The target is a Uma2 family endonuclease from Oscillospiraceae: MAAPISGSCERIEGERVCLDVPTTSHQLVLAELIRQLTNFLEGKPCRAIPAPFEVCLFEKNTVVQPDITVICDKSKLNERGCKGAPEMVVEIISPGSLRHDRLVKFNLYQRAGVRELWLVDLASSSIEVFLLKDGLLLLHEVYTSKDTAKVNSLEGCYIEVNKVFM

The starting antibody Fv, numbered sequentially along each chain, is: VH: QVQLKESGPGLVQPSQTLSLTCTVSGFDLKYFEMNWVRQATGRGLEWMGGVVGKSYTKYNSALKSRLTITRDTSKSQVFLKMHSLQSEDTATYYCAREDFPAIGFKIGLHAWGQGTTVTVSS VL: DIQMTQSPASLSASLGETVTIECRASEDIYGILAWYQQKPGKSPQLLIYNADELATGVPSRFSGSGSGTQYSLKINSLQSEDVASYFCQHGLSYILTFGGGTKLELK

Predicted structure:
């Protein structure tokens, strides 16, 4: 009997979609973002959780695995992951990612009521920040390596973008 | 309804600076990427550059040294300034809007202006 | 920069025929590709986005396909209003590059 393959699969409207293994560049960006977020969150109630981590957006039919999930309401956490919309999600888009799947996930986060979405684009070394306004995730800002990026869901939290893309 | 309209001079002399304006309506400019695309008569489309967010810009590498794209969201306007014009800069200039930053991730220029023709001649 | 090569540069076809236009990228563009139609004297109009999604109002006789570095636009049952130039375009990382275009004419 084989051990389960890692939690690299999602369920989108009842259909199982398995994700590619992330690249080294993807993992280095993820690690640096998590380092900065968790340093800021020391002694604070919110949690930043890297993938693999299941987020159940719409009951059993839609379970995603964001690259980073920020949760401030602990009642959403259980042993299997997050139930309902987290406050913030980060997705790291690599050239190897299925672009179509990322478009589907954007619309899922919008529909679920995720208040802040970061799209981290490895190819352009940029971070796009979307904020929920009137049911739509609207572009708030695009940051590059010369910027300090504000985390809107975390009062006083800023990301040194140049370190993210080193 | 979404509308984009380019305006500027029709005729410019070589070595001078081109200034174009794209005036938009029917949407909030700050949430969308705006692009400039040009087309010489009988030729293909050439992307020149774009602006998105507060100040994030990208340029065609062949034009970058003489091209500046800016915007004023309070006036719903996007600007193109290009220095050192030459005869091969004679073209129709379009502004176009990409939808993906605000309405999901739909790659493509979904709305286009009618274009403005610029002739560079001595 | 990613280079886009479009073929053929021009083509003639009869009403009712099926026409295929090819677009090749110099490297993988992961389906981040659009197709445009431009009638003489008019602005380009979006036909296909994300490689295979029809834009609003585009007839179903148009279809897009492909992955990796190779993409195609197909026009089934050619109509007279389909006489135009066609362009592919990638948009990876906010850089946009158009193919050289295909001019479609009736025989």
């Amino acid at each position: 009997m084989a051990a389960p393959i890692s939690g690299s699969c999602e369920r989108i409207e009842g259909e199982r979609v398995c994700l590619d293994v992330p690249t080294t560049s993807h993992q280095l960006v993820l690690a640096e973002l998590i380092r900065q977020l968790t340093n800021f969150l020391e002694g604070k109630p919110c949690r930043a959780i890297p993938a693999p981590f299941e987020v159940c957006l719409f009951e059993k039919n839609t379970v995603v695995q964001p690259d980073i999930t920020v949760i401030c309401d602990k009642s959403k956490l259980n042993e299997r992951g997050c139930k309902g919309a987290p406050e913030m999600v980060v997705e790291i888009i690599s050239p190897g990612s299925l672009r179509h799947d990322r478009l589907v996930k954007f619309n899922l986060y919008q529909r679920a009521g995720v208040r802040e979405l970061w799209l981290v684009d490895l190819a352009s070394s940029s971070i796009e920040v979307f904020l929920l306004k009137d049911g739509l995730l609207l572009l708030h800002e695009v940051y590059t390596s010369k910027d300090t990026a504000k985390v809107n869901s975390l009062e006083g939290c800023y990301i040194e973008v140049n370190k993210v893309f080193m | 309804q979404v509308q984009l309209k380019e305006s500027g001079p029709g005729l410019v002399q070589p070595s001078q600076t081109l200034s174009l304006t794209c005036t938009v309506s029917g949407f909030d400019l700050k949430y969308f990427e705006m692009n400039w695309v040009r087309q010489a008569t009988g030729r293909g489309l050439e992307w020149m550059g774009g602006v998105v967010g507060k100040s994030y810009t990208k340029y065609n590498s062949a034009l970058k040294s003489r091209l500046t794209i800016t915007r004023d969201t309070s006036k719903s306007q996007v600007f193109l300034k290009m220095h050192s014009l030459q005869s091969e800069d004679t073209a129709t200039y379009y502004c176009a809007r990409e939808d993906f930053p605000a309405i999901g991730f739909k790659i493509g220029l979904h709305a286009w202006g009618q274009g403005t023709t610029v002739t560079v001649s001595s | 920069d990613i280079q886009m090569t479009q073929s053929p540069a021009s083509l003639s076809a009869s009403l009712g025929e099926t026409v295929t236009i090819e677009c090749r990228a110099s490297e993988d563009i992961y389906g981040i590709l659009a197709w445009y139609q431009q009638k003489p004297g008019k602005s380009p109009q979006l036909l296909i986005y994300n490689a295979d999604e029809l834009a609003t109002g585009v007839p179903s006789r148009f279809s897009g396909s492909g992955s990796g570095t190779q993409y195609s636009l197909k026009i089934n049952s050619l109509q007279s209003e389909d006489v135009a130039s066609y362009f592919c375009q990638h948009g990876l990382s906010y850089i946009l590059t158009f193919g050289g275009g295909t001019k479609l004419e009736l025989k």

All structures and binding outcomes described here are computed predictions, not measurements.

## VH Y56F

In the starting design, our first template, VH Y56 of CDR-H2 rests against target V142 and T144. With phenylalanine in its place, the modelled interface improves. The ring keeps both contacts, and VH F100 now meets target L139. The hydroxyl appears dispensable, perhaps because a less polar ring suits the surface around the valine. This mutant becomes the template.

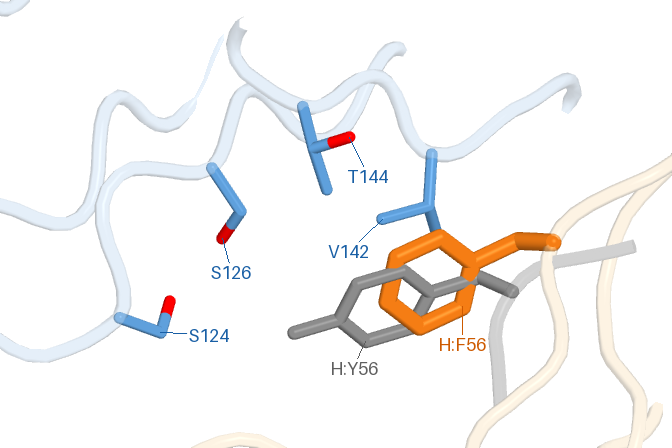
VH Y56F beside target S124, S126, V142 and T144, with the old side chain gray, the new one orange and target residues blue. Each close-up shows one of several predicted models, with close polar atoms joined by dashes; the text counts only contacts that most of the models share.

## VL S93N

VL S93, in CDR-L3, lies against target S124. Changing it to asparagine decreases predicted affinity sharply. The new residue still touches S124, but VH F100 loses target L139 and VL Y30 loses target G96. The larger amide may fit poorly against this target loop, disturbing contacts farther away.

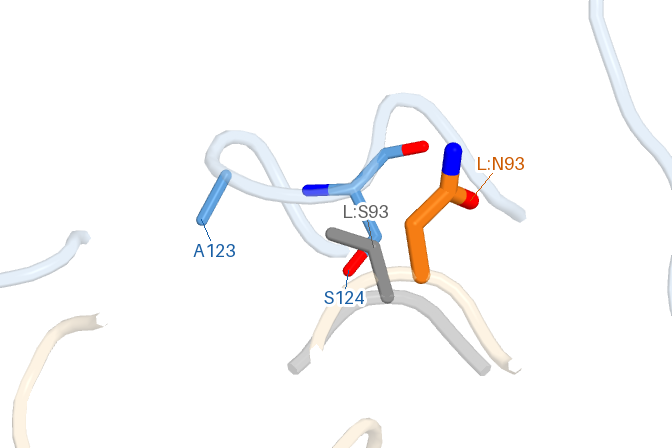
VL S93N beside target A123 and S124.

## VH E98N

This mutation swaps an acid for a shorter, neutral amide at a CDR-H3 position with no lasting target contact. Predicted affinity increases. VH N98 makes no stable contact either, but the antibody shifts: VH Y31 meets target L139, VH F56 reaches target S126, and VH F100 moves from target L139 to R102. VH Y31 gives up a hydrogen bond to target K133, and VL Y94 leaves target V142.

The benefit is probably indirect, arising from the loop's charge or shape. The template now carries VH Y56F/E98N.

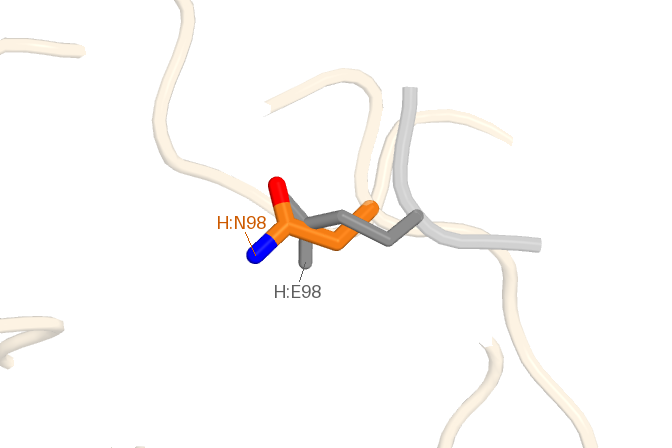
VH E98N, with no target residue near enough to draw.

## VH S55K

VH S55 of CDR-H2 only grazes target K146. When it becomes lysine, the modelled interface deteriorates greatly. The lysine finds no steady partner, and contacts disappear between VH F100 and target R102, VH P101 and target E128, and VL S93 and target A123. Repulsion from the positively charged K146 is a plausible cause.

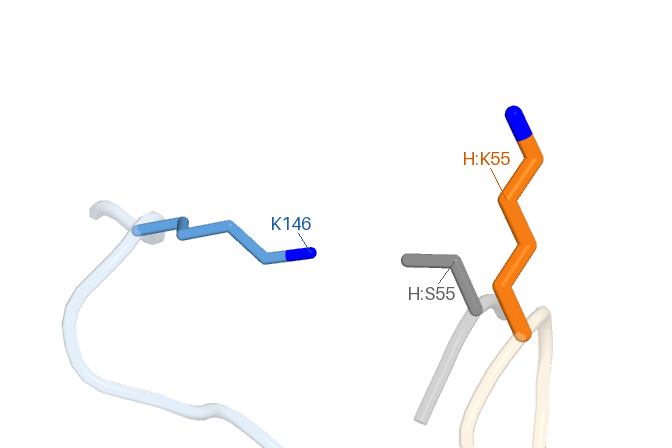
VH S55K near target K146.

## VL I32G

In CDR-L1, VL I32 makes a hydrophobic contact with target L98. Glycine removes the side chain, and predicted affinity decreases. That contact is gone, as is the one between VL S93 and target A123. VL L92 now leans on L98 and VL E53 forms a salt bridge with target R99, but these apparently cannot make up for the isoleucine. Glycine may also loosen the loop.

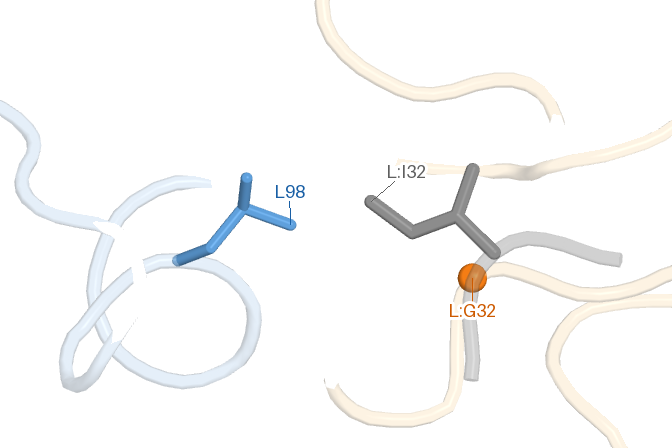
VL I32G near target L98.

## VL Y30M

The ring of VL Y30, also in CDR-L1, covers target P95 and G96. A large decrease in predicted affinity follows its replacement by methionine. The new side chain keeps only P95, while VH Y31, F100 and P101 lose target L139, R102 and E128, respectively. Aromatic rings often stack well on proline and the exposed backbone at glycine, and a flexible chain is probably a poor substitute.

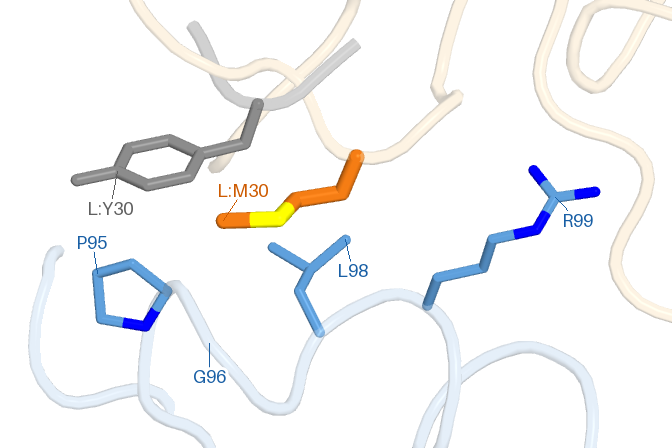
VL Y30M with target P95, G96, L98 and R99.

## VH D99N

VH D99 sits in CDR-H3 without consistently touching the target. Asparagine preserves its size but removes its charge, and the modelled interface deteriorates. The position still has no stable partner, yet the antibody moves. VH Y31 trades target L139 for a hydrogen bond to K133, and VH F100 and P101 lose target R102 and E128.

The aspartate may help organize the loop, though the contacts do not show how. Much the same chemical change helps at neighboring VH position 98, so each acid needs judging separately.

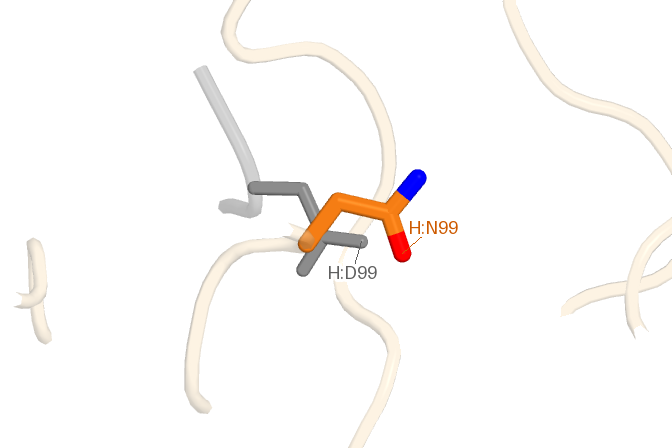
VH D99N, with no target residue close enough to appear.

## VL Y30R

Here arginine replaces the tyrosine that lies over target P95 and G96. Predicted affinity decreases steeply. VL R30 touches P95 and hydrogen-bonds to its backbone, but G96 is lost and the pose changes. Among the rearrangements, VH V52 slides from target V142 to L139, and VH F56 leaves target S126. As with methionine, the likely problem is the missing aromatic ring, for which a hydrogen bond does not seem to compensate.

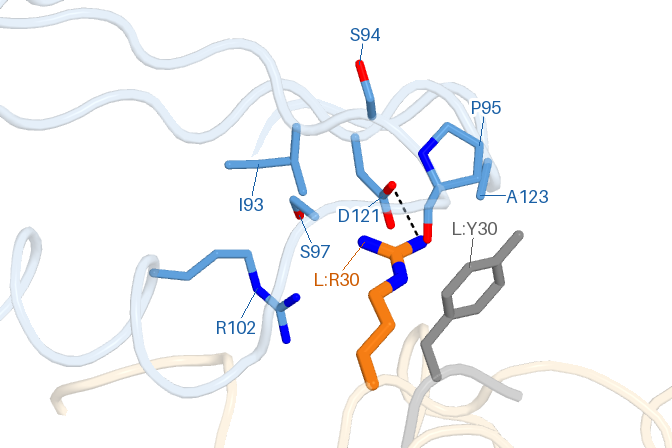
VL Y30R among target residues including S94, P95, S97 and D121.

## VH F100D

VH F100 of CDR-H3 lies against target R102. With aspartate here, the modelled interface deteriorates. Although an acid could in principle pair with arginine, VH D100 holds no target contact. VH F105 gains a backbone-to-backbone hydrogen bond with R102 and VL D52 a salt bridge to target R99, while VH P101 and VL S93 lose target E128 and A123. The ring probably offers the arginine a reach and breadth that aspartate lacks.

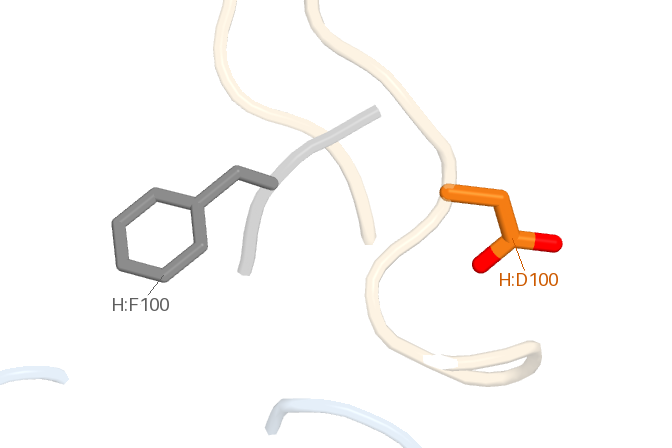
VH F100D, with the old binder overlaid on the new pose and no target residue near enough to draw.

## VL I32Y

This mutant puts a large aromatic side chain where VL I32 touches target L98. The modelled interface deteriorates markedly. The tyrosine hydrogen-bonds to target R102 and the backbone of R99, but no longer rests on L98. The antibody shifts, separating VH Y31 from target L139, VH P101 from target E128, and VL S93 from target A123. Together with the glycine mutant, this suggests a site suited to a medium-sized hydrophobic residue.

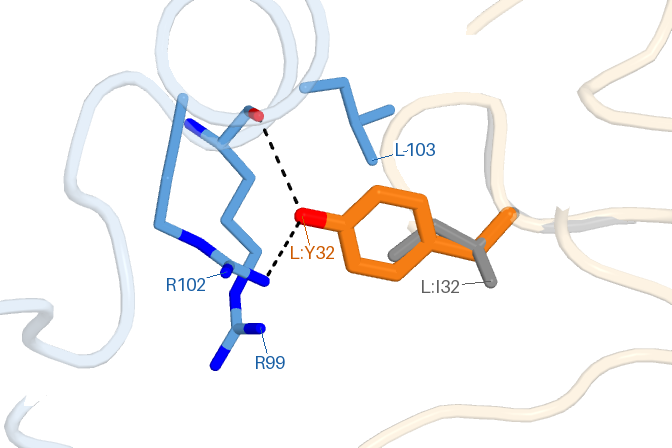
VL I32Y near target R99, R102 and L103, with the old binder overlaid on the new pose.

## VH K54R

VH K54, in CDR-H2, hydrogen-bonds through its backbone to target E141. Arginine retains the positive charge, yet predicted affinity decreases substantially. The backbone bond survives, and the new side chain adds a salt bridge to E141. These contacts do not explain the result, and they show why an extra salt bridge is not enough to judge a mutation by.

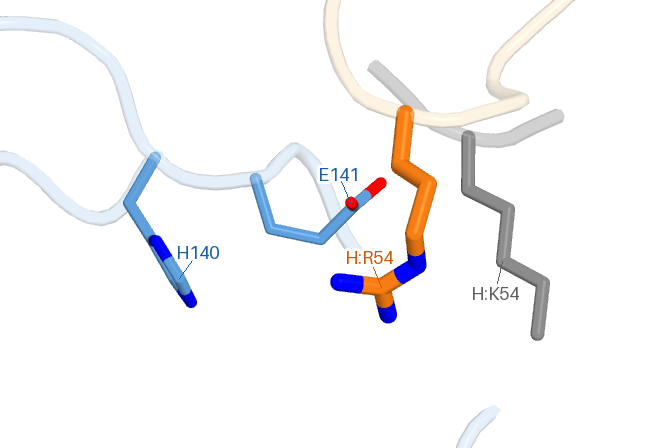
VH K54R beside target H140 and E141.

## VH G53R

The adjacent VH G53 just brushes target E141 and V142. Introducing arginine makes the modelled interface deteriorate severely. VH R53 lies against target H140 and E141, with a hydrogen bond to the backbone of the former and a salt bridge to the latter. The antibody repositions and VL Y30 gains target L98, but the VH K54 backbone bond to E141 breaks, and VH Y31 and F100 lose target L139 and R102. Glycine probably permits a close approach to this strand that a bulky residue prevents.

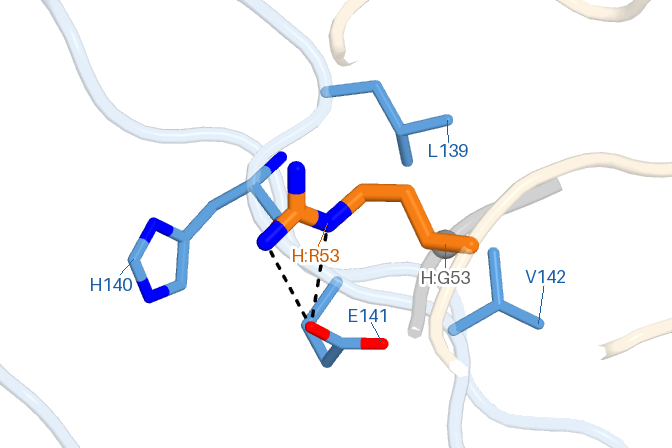
VH G53R along target L139, H140, E141 and V142.

## VL L92W

VL L92 of CDR-L3 makes only glancing contact with target L98. Predicted affinity decreases when it becomes tryptophan. The indole reaches target P95 and A123, with no contacts lost elsewhere, so the cause is unclear. Fitting so large a ring between the target loops may carry a cost.

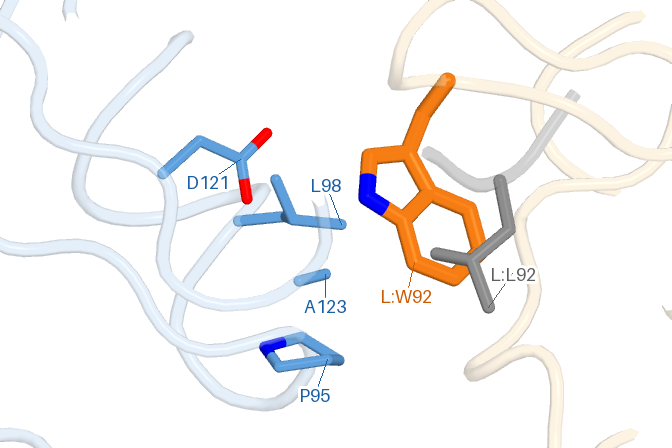
VL L92W with target P95, L98, D121 and A123.

## VH Y31D

In CDR-H1, VH Y31 rests on target L139. Mutation to aspartate brings a large decrease in predicted affinity. The mutant's placement on the target is too uncertain to assign new contacts. A short, charged side chain is plausibly a poor partner for the leucine, and the template keeps its tyrosine.

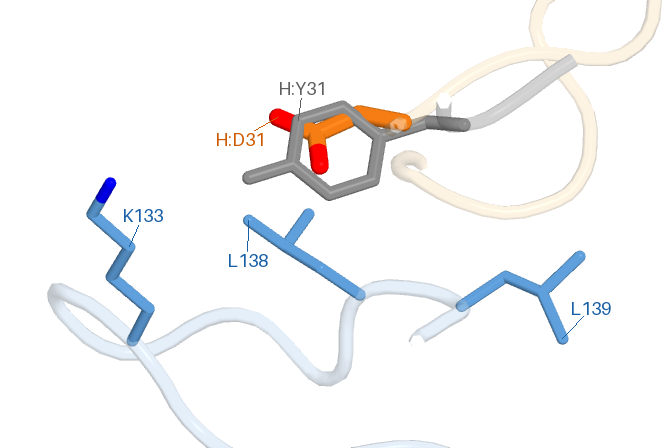
VH Y31D near target K133, L138 and L139.

## What the predictions favor

The best design is VH Y56F/E98N, with VL unchanged: VH: QVQLKESGPGLVQPSQTLSLTCTVSGFDLKYFEMNWVRQATGRGLEWMGGVVGKSFTKYNSALKSRLTITRDTSKSQVFLKMHSLQSEDTATYYCARNDFPAIGFKIGLHAWGQGTTVTVSS VL: DIQMTQSPASLSASLGETVTIECRASEDIYGILAWYQQKPGKSPQLLIYNADELATGVPSRFSGSGSGTQYSLKINSLQSEDVASYFCQHGLSYILTFGGGTKLELK

Its predicted affinity is far higher than that of the starting design, although confidence in the modelled interface is only moderate.

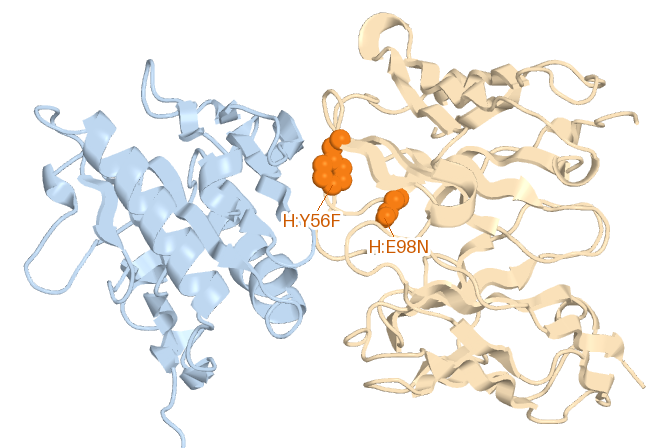
The whole final complex, with the target pale blue, the binder pale orange and the VH Y56F/E98N side chains as orange spheres.

The predictions favor aromatic and hydrophobic side chains across much of the site. On and beside the target's strands, VH Y31 covers L139, VH V52 meets V142, VH F56 spans S126, V142 and T144, and VH P101 touches E128 and L139. On the target's helix, VH F100 meets R102, VH F105 covers L98, R99 and R102, and VL I32 rests on L98. Along the target's loops, VL Y30 lies over P95 and G96, VL S93 touches A123, and VL Y94 touches S124. Hydrogen bonds join VL Y94 to target E128 and the VH K54 backbone to target E141.

Among the residues compared, the models prefer rings at VH 31, VH 100 and VL 30, phenylalanine over tyrosine at VH 56, and medium-sized aliphatic side chains at VL 32 and 92. They favor small residues at VH 53, VH 55 and VL 93, and lysine over arginine at VH 54. Away from direct contact, they favor asparagine at VH 98 but aspartate at VH 99. They argue against replacing the rings with charged or flexible chains, placing positive charge near target K146, and adding bulk to gain a polar bond at the expense of the surrounding fit.